Designing a minibinder for a plasmid stabilization protein

The surface our binder covers has two parts, an exposed strand edge and the helices beside it, with aromatic side chains between them and charged ones around the rim. It belongs to a plasmid stabilization protein from the Bacteroidota/Chlorobiota group. Every structure and outcome here is a computer prediction, and none has been measured.

Here is the target: MSHVFFHRLAKEEFFQTRDFYDELIFGLCKTFVIEIERCLNIIKTNPLAFPIIKENIRKAVVIKFPYSILYRIEKGNVYILAVMHQKRKPQYWSHRI

And here is the starting binder, 75 residues long: HLSEAELQSLVAQFFGYMLMKILEEPPEDEEGYVDLEPSEEMFERLIDEFLEIVAPMLTPEDAEELRRLIKERHQ

Structure prediction before any mutation:
């Protein structure tokens, strides 16, 4: 079974986004967290499920939210590079490898 | 008694709760990664904590089934 590792800056993006939804609509941050966890579980159980967007980097679109999880696979483990809003500059995360 | 759908909603809520508790740990260094796999001790503690939060609204049978479903999904 794969281990999933979360880059520090992806963790910061996760909490920043969670906090954004917490201020917006009651209960929405809870839904965001649940959908992130569901996406991470799919990646953990089937790391090849989502398409490659560049070299060894894959992108999983989060259901119900305009966010994607960017990750790479190395020696059977998953490395989460970003929790990326769909409008962010492409490849802003390239220094997190 | 809770429906299967209601129990699955609570399972999803538990795993969201656990994700947040793992990521709340002190940050690694700038280049560091946080391993999302909890220790067995942490996993069991988080189940007990979550069940204490929600169990006053559950029958003992529902609480037992919730614990079983959480553990089944985790393996």
């Amino acid at each position: 079974m794969s281990h999933v590792f979360f880059h520090r800056l992806a963790k910061e993006e996760f909490f920043q986004t969670r906090d954004f939804y917490d201020e917006l609509i009651f209960g929405l941050c809870k839904t965001f967290v649940i959908e992130i966890e569901r996406c991470l579980n799919i990646i953990k159980t089937n790391p090849l499920a989502f398409p490659i967007i560049k070299e060894n980097i894959r992108k999983a679109v989060v259901i119900k939210f305009p966010y994607s999880i960017l990750y790479r696979i190395e020696k059977g483990n998953v490395y989460i590079l970003a929790v990326m809003h769909q409008k962010r500059k492409p490849q802003y995360w390239s220094h997190r490898i | 008694h809770l429906s299967e759908a209601e129990l699955q909603s609570l399972v999803a809520q538990f795993f969201g709760y656990m994700l947040m508790k793992i990521l709340e740990e002190p940050p690694e260094d700038e280049e560091g990664y946080v391993d999302l796999e909890p220790s067995e001790e942490m996993f069991e503690r988080l189940i007990d904590e979550f069940l204490e939060i929600v169990a006053p609204m559950l029958t003992p049978e529902d609480a037992e089934e919730l614990r079983r479903l959480i553990k089944e999904r985790h393996q």

The binder lays its first helix against the target's helices and pairs a short strand with the exposed edge. Each round makes replacements in the best design so far, which we call the parent.

We begin with Gln13Leu + Glu24Asp + Pro27Leu. In the first helix, Gln13 hydrogen-bonds to target Lys30 and Glu24 rests on target Phe15, while Pro27 sits in a loop, clear of the target. This set is likely a large setback. Leu13 trades Lys30 for target Ile34, and the shorter Asp24 hardly reaches the ring. Either lost contact could be responsible.

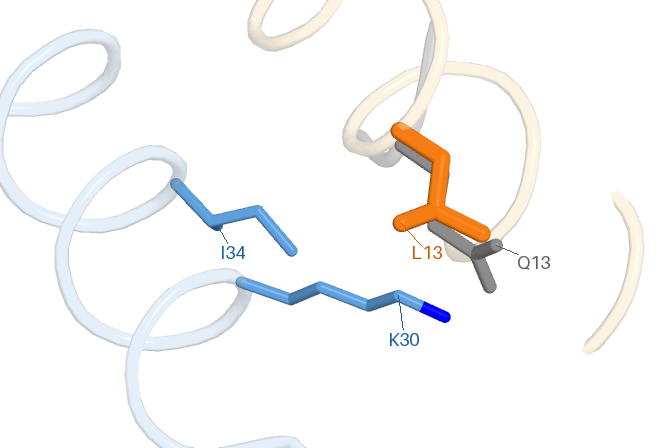
Gln13Leu near target Lys30 and Ile34, with the old side chain gray, the new one orange and target residues blue. In every panel, a dashed line is a polar contact in that particular model; the description keeps to bonds found in a majority of the models.

Next comes Glu24Asp + Leu36Glu. Glu24 leans on target Phe15, and Leu36, just past the binder's strand, lies against target Val4 and Phe6. Predicted binding is far worse than the parent's. The model cannot place this binder reliably, perhaps because a charge now faces a greasy patch.

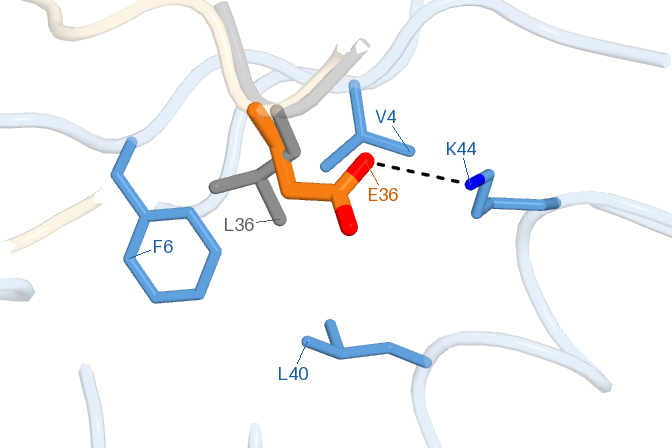
Leu36Glu with target Val4, Phe6, Leu40 and Lys44.

Round three is Gly16Ala + Glu31Asp + Met57Gln. Only Gly16, in the first helix, reaches the target, grazing its Val33 and Glu37. These replacements presumably make the binder superior to the parent, and we keep them. Ala16 nestles against target Val33 and Ile34. A methyl group can fill a small gap and steady a helix, so it is the plausible cause, though it did not arrive alone.

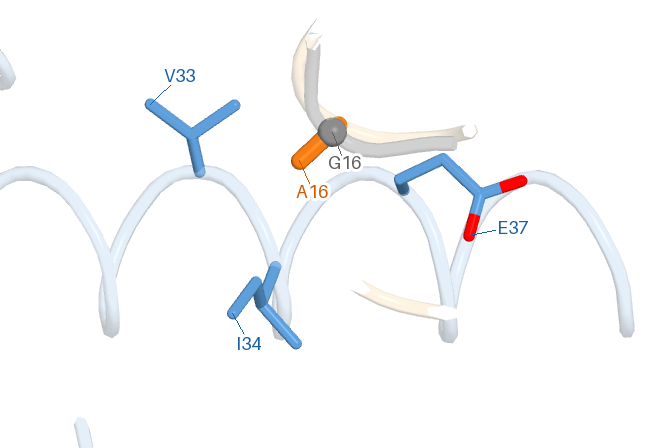
Gly16Ala with target Val33, Ile34 and Glu37.

Now consider Pro26Val + Lys71Glu, in a loop and the third helix, where neither old residue has a lasting target contact. The pair is likely an improvement, and it becomes the parent. The new residues also stay off the target, and binder Leu23 even loses a backbone hydrogen bond to target Lys11. The contacts do not explain this gain.

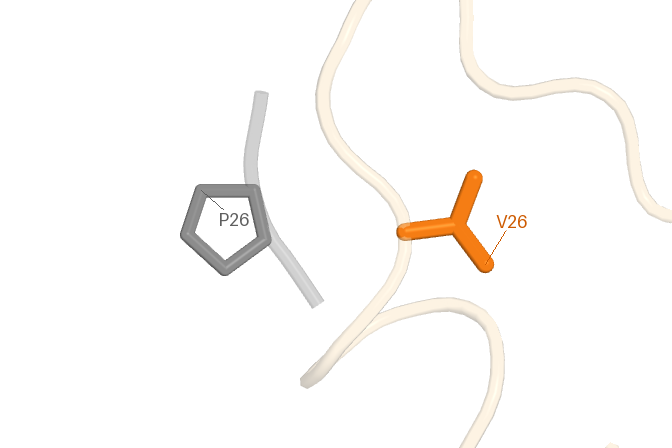
Pro26Val, with the old binder laid onto the new pose and no target residue close enough to draw.

Round five is Glu28His + Leu36Glu + Gln75Ser. In this parent, loop residue Glu28 touches target Arg8 and forms a salt bridge with Lys11. Leu36 covers target Val4 and Phe6, and Gln75 brushes target Met1. Modelled binding falls far below the parent's. His28 loses the bridge, and Glu36 gains one with target Lys44 while binder Glu37 loses its own. Swapping bridges probably does little to offset putting a charge on a hydrophobic patch.

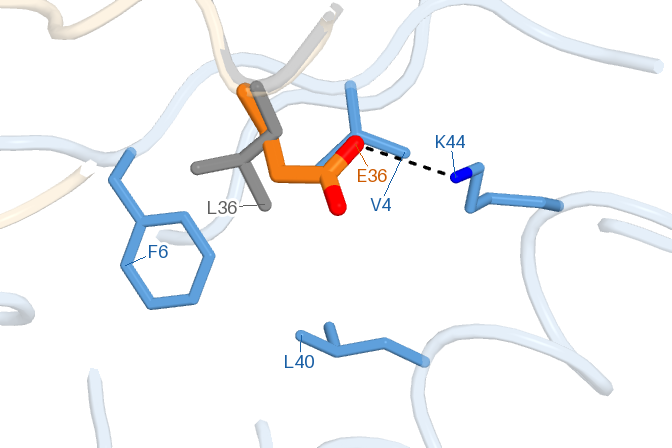
Leu36Glu beside target Val4, Phe6, Leu40 and Lys44.

Then we have Leu23Ile + Glu24Val + Tyr33Phe. Leu23 sits among the target's Phe6, Lys11, Phe14 and Phe15, with Glu24 also on Phe15. On the strand, Tyr33 touches target Phe5, Phe6, His7 and Tyr79 and hydrogen-bonds to the Arg96 backbone. The result is presumably far inferior to the parent. No dependable complex emerges. Two β-branched residues may strain the helix, and phenylalanine lacks tyrosine's hydroxyl.

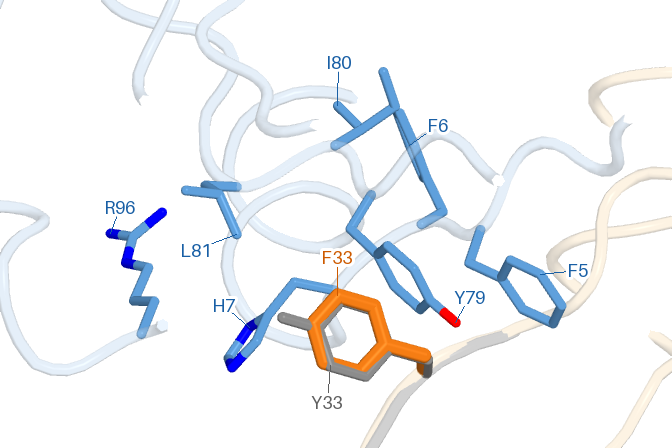
Tyr33Phe with target Phe5, Phe6, His7, Tyr79 and Arg96.

Round seven is Phe15His + Leu23Asp + Glu28Tyr. Binder Phe15 lies on target Glu37, Leu23 occupies the aromatic cluster, and Glu28 pairs with target Lys11. This is likely a major setback. The binding pose is uncertain, and my main suspect is Asp23, since burying a carboxylate among phenylalanines is costly.

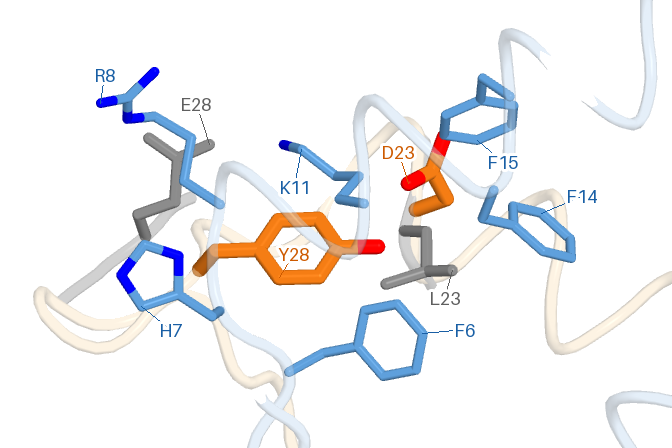
Leu23Asp and Glu28Tyr, laid onto the parent's pose, with target Phe6, Arg8, Lys11, Phe14 and Phe15.

We turn to Ala12Phe + Val34Leu + Arg73Leu. Ala12 skims target Ile34, Val34 pairs its backbone with target Phe6, and Arg73, in the third helix, bridges to target Glu37. Binding is predicted to be worse than the parent's. The bridge goes, although Phe12 reaches target Arg38 and Leu34 adds packing on Phe6. Leucine favors strands less than valine does, which may contribute.

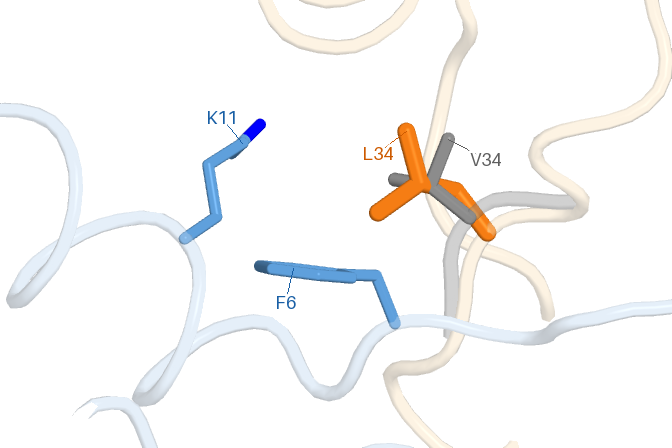
Val34Leu with target Phe6 and Lys11.

Round nine is Leu23Tyr + Tyr33Trp + Arg73Phe. These alter the leucine in the aromatic cluster, the tyrosine over target Phe5 and Tyr79, and the bridge to target Glu37. Together they presumably leave the binder far inferior to the parent. The model finds no convincing placement, possibly because the larger rings overcrowd sites that are already filled.

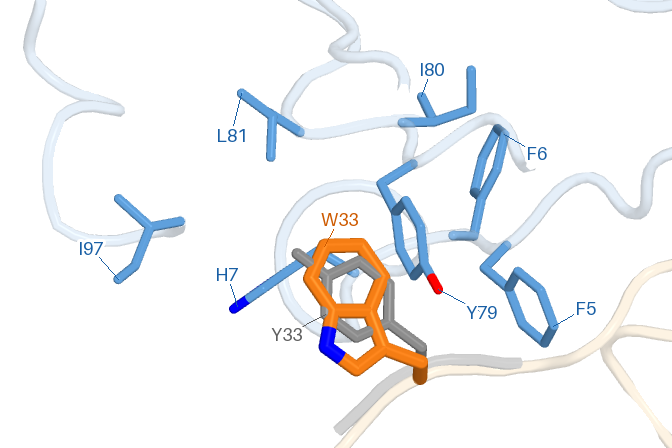
Tyr33Trp with target Phe5, Phe6, His7, Tyr79 and Ile97.

Next is Gly32Phe + Asp35Tyr. Just before the strand, Gly32 makes a backbone hydrogen bond with target Arg8, and on it Asp35 hydrogen-bonds to target His3 and touches Phe5. The pair is likely a large step back. Both bonds survive and both rings find packing, while binder Glu37 slips off His3. That hardly explains the loss, but position 32 may need glycine's backbone freedom.

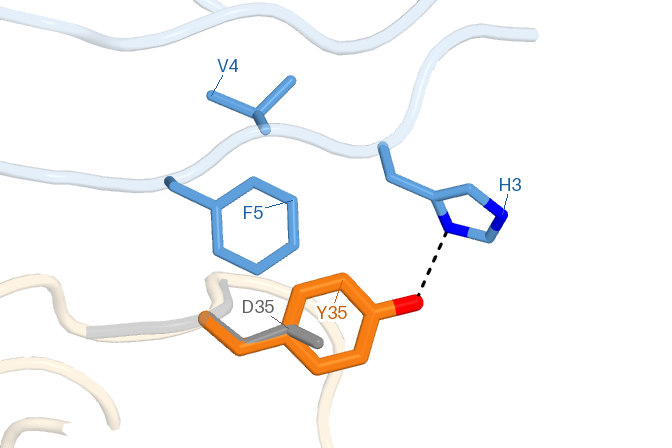
Asp35Tyr with target His3, Val4 and Phe5.

Round eleven is Asp29Asn + Glu64Lys, in the loop and third helix, where neither holds a target contact. Expected binding is on par with the parent's, and the parent stays. Asn29 only grazes target Phe5 and Lys64 touches no target residue, so these charges seem to matter little.

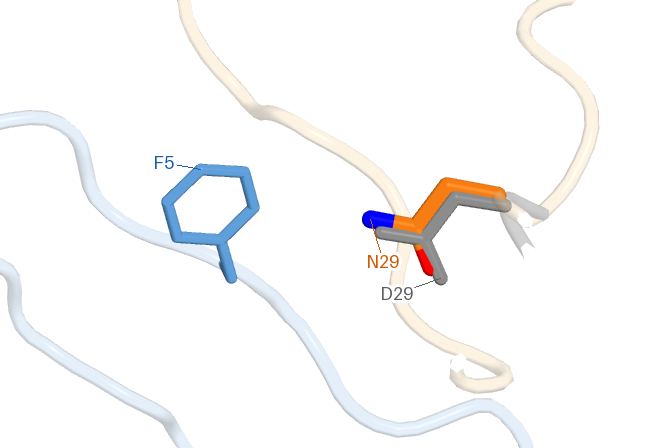
Asp29Asn near target Phe5.

Now take Glu24Asp + Gly32Ser + Val34Ser. Glu24 rests on target Phe15, while Gly32 and Val34 bond through their backbones to target Arg8 and Phe6. The trio presumably makes the binder far inferior to the parent. Those bonds persist, Ser32 touches target His7, and target Lys11 gains hydrogen bonds from Ser34 and the binder's backbone. But Asp24 again nearly loses Phe15, and serine offers neither glycine's flexibility nor valine's strand preference, any of which might outweigh the additions.

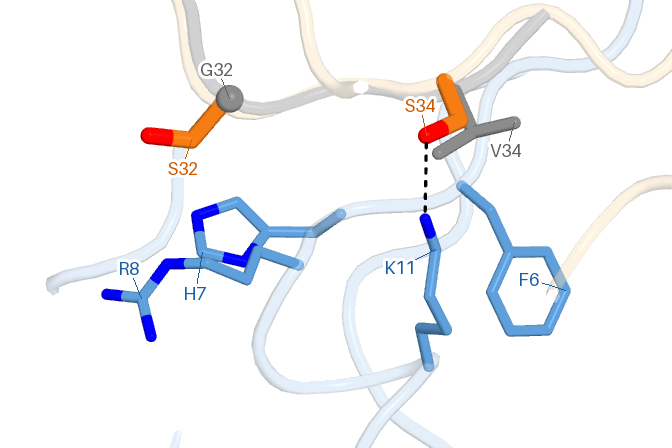
Val34Ser and Gly32Ser with target Phe6, His7, Arg8 and Lys11.

Round thirteen is Glu41Ala + Leu58Val, in the second helix and a later loop, both off the interface. This is likely a wash, and we do not keep it. Neither new residue meets the target, which fits that result.

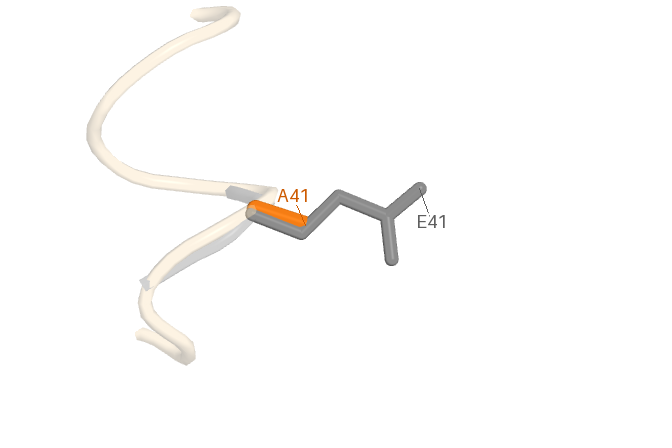
Glu41Ala, with no target residue close enough to draw.

Then comes Gln13Arg + Glu28Leu + Leu36Gln. The old residues contact target Lys30, the Arg8 and Lys11 pair, and Val4 and Phe6, respectively. Computed binding is worse than the parent's. Arg13 leaves Lys30, perhaps repelled, Leu28 cannot form the salt bridge, and Gln36 puts a polar group on the hydrophobic patch. New contacts from binder Tyr33 to target Leu81 and Ile97 apparently fail to compensate.

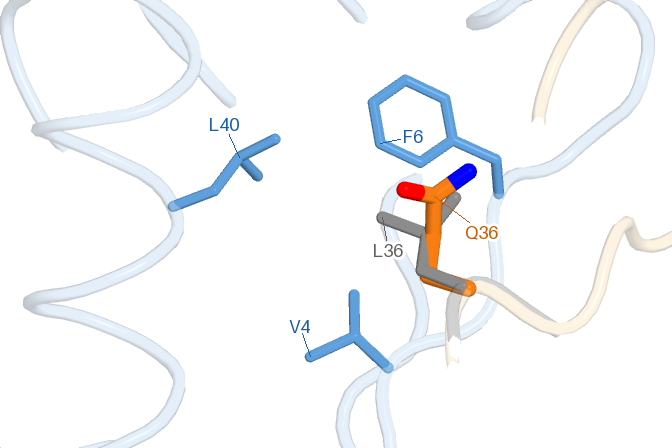
Leu36Gln with target Val4, Phe6 and Leu40.

Round fifteen, Ala16Gly + Gln57Met, reverses two earlier replacements. Ala16 packs against target Val33 and Ile34, and Gln57 is away from the target. The reversal presumably makes the binder inferior to the parent. Gly16 once more makes only glancing contact, which strengthens the case for the methyl group, although position 57 has changed with it both times.

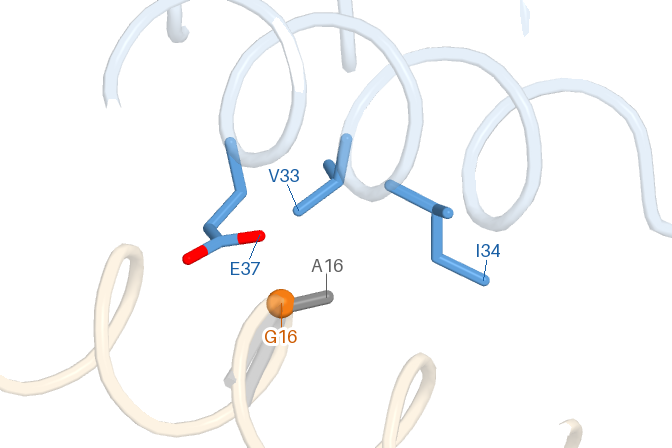
Ala16Gly with target Val33, Ile34 and Glu37.

We move to Met20Trp + Val34Met + Asp35Phe. Met20, in the first helix, lies on target Phe14 and Val33, while Val34 and Asp35 bond to target Phe6 and His3. This is likely a severe setback. No trustworthy pose results. Tryptophan may be too bulky here, and Phe35 has no polar group to offer His3.

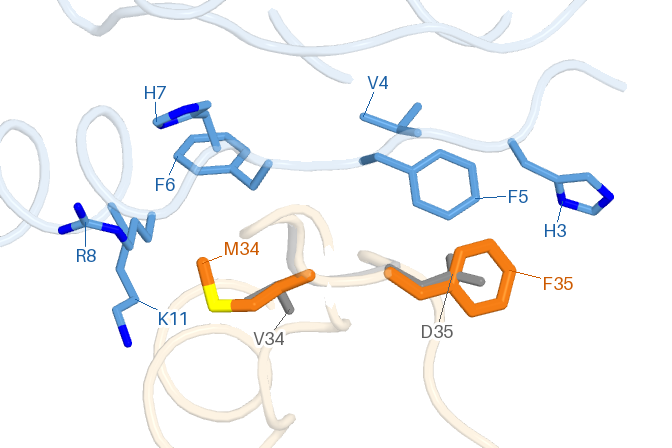
Val34Met and Asp35Phe along target His3 to Arg8, with Lys11 nearby.

Round seventeen is Ala12Arg + Glu28Tyr + Arg73Gln. Ala12 skims target Ile34, and the other two form salt bridges with target Lys11 and Glu37. Predicted binding about matches that of the parent, which we retain. Both bridges vanish and Arg12 approaches the like charge of target Arg38, but Tyr28 packs on target Arg8 and Lys11 and hydrogen-bonds to the latter. The bridges therefore look replaceable.

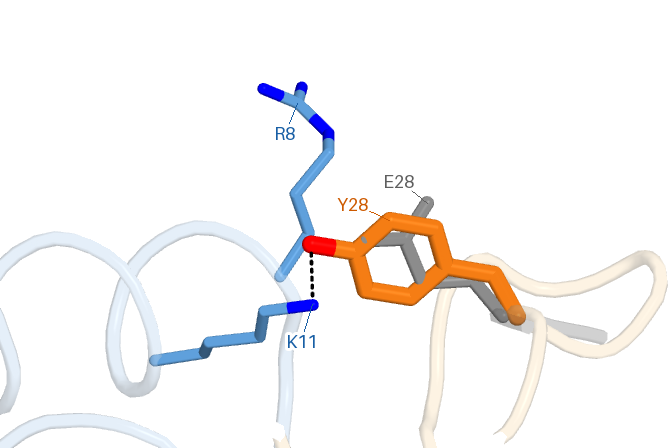
Glu28Tyr with target Arg8 and Lys11.

The best design overall comes from round four and carries Gly16Ala + Pro26Val + Glu31Asp + Met57Gln + Lys71Glu. It is predicted to bind far better than the start, with a confidently modelled interface.

Here is its sequence: HLSEAELQSLVAQFFAYMLMKILEEVPEDEDGYVDLEPSEEMFERLIDEFLEIVAPQLTPEDAEELRRLIEERHQ

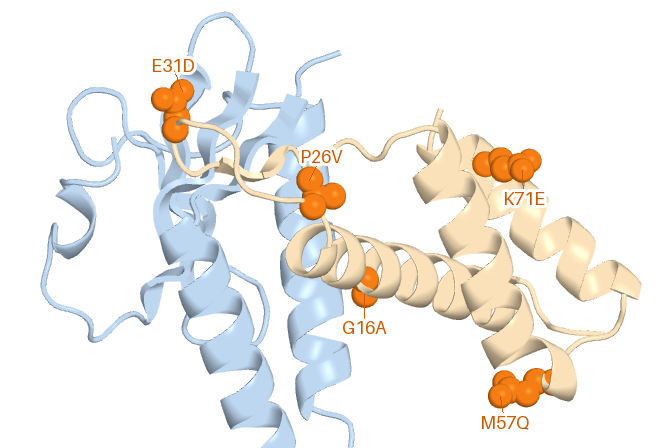
The final complex, with the target pale blue, the binder pale orange and side chains that differ from the start as orange spheres.

So what does this target want? Since replacements always came in groups, advice on any one position is an inference. Along the binder's first helix, the predictions favor alanine at 16 against target Val33 and Ile34, and medium-sized hydrophobic side chains, Leu19, Met20 and Leu23, around target Phe14. Binder Glu24 should keep its reach to target Phe15, and Gln13 its contact with target Lys30.

Along the strand, they favor backbone pairing with target Val4, Phe6 and Arg8, supported by the binder's flexible Gly32, aromatic Tyr33, β-branched Val34, polar Asp35 and hydrophobic Leu36. The salt bridges from binder positions 28 and 73 look more negotiable. What the predictions disfavor is charge or extra bulk at 23, a polar side chain at 36, a shorter one at 24, and enlarging the strand residues simply to add contacts.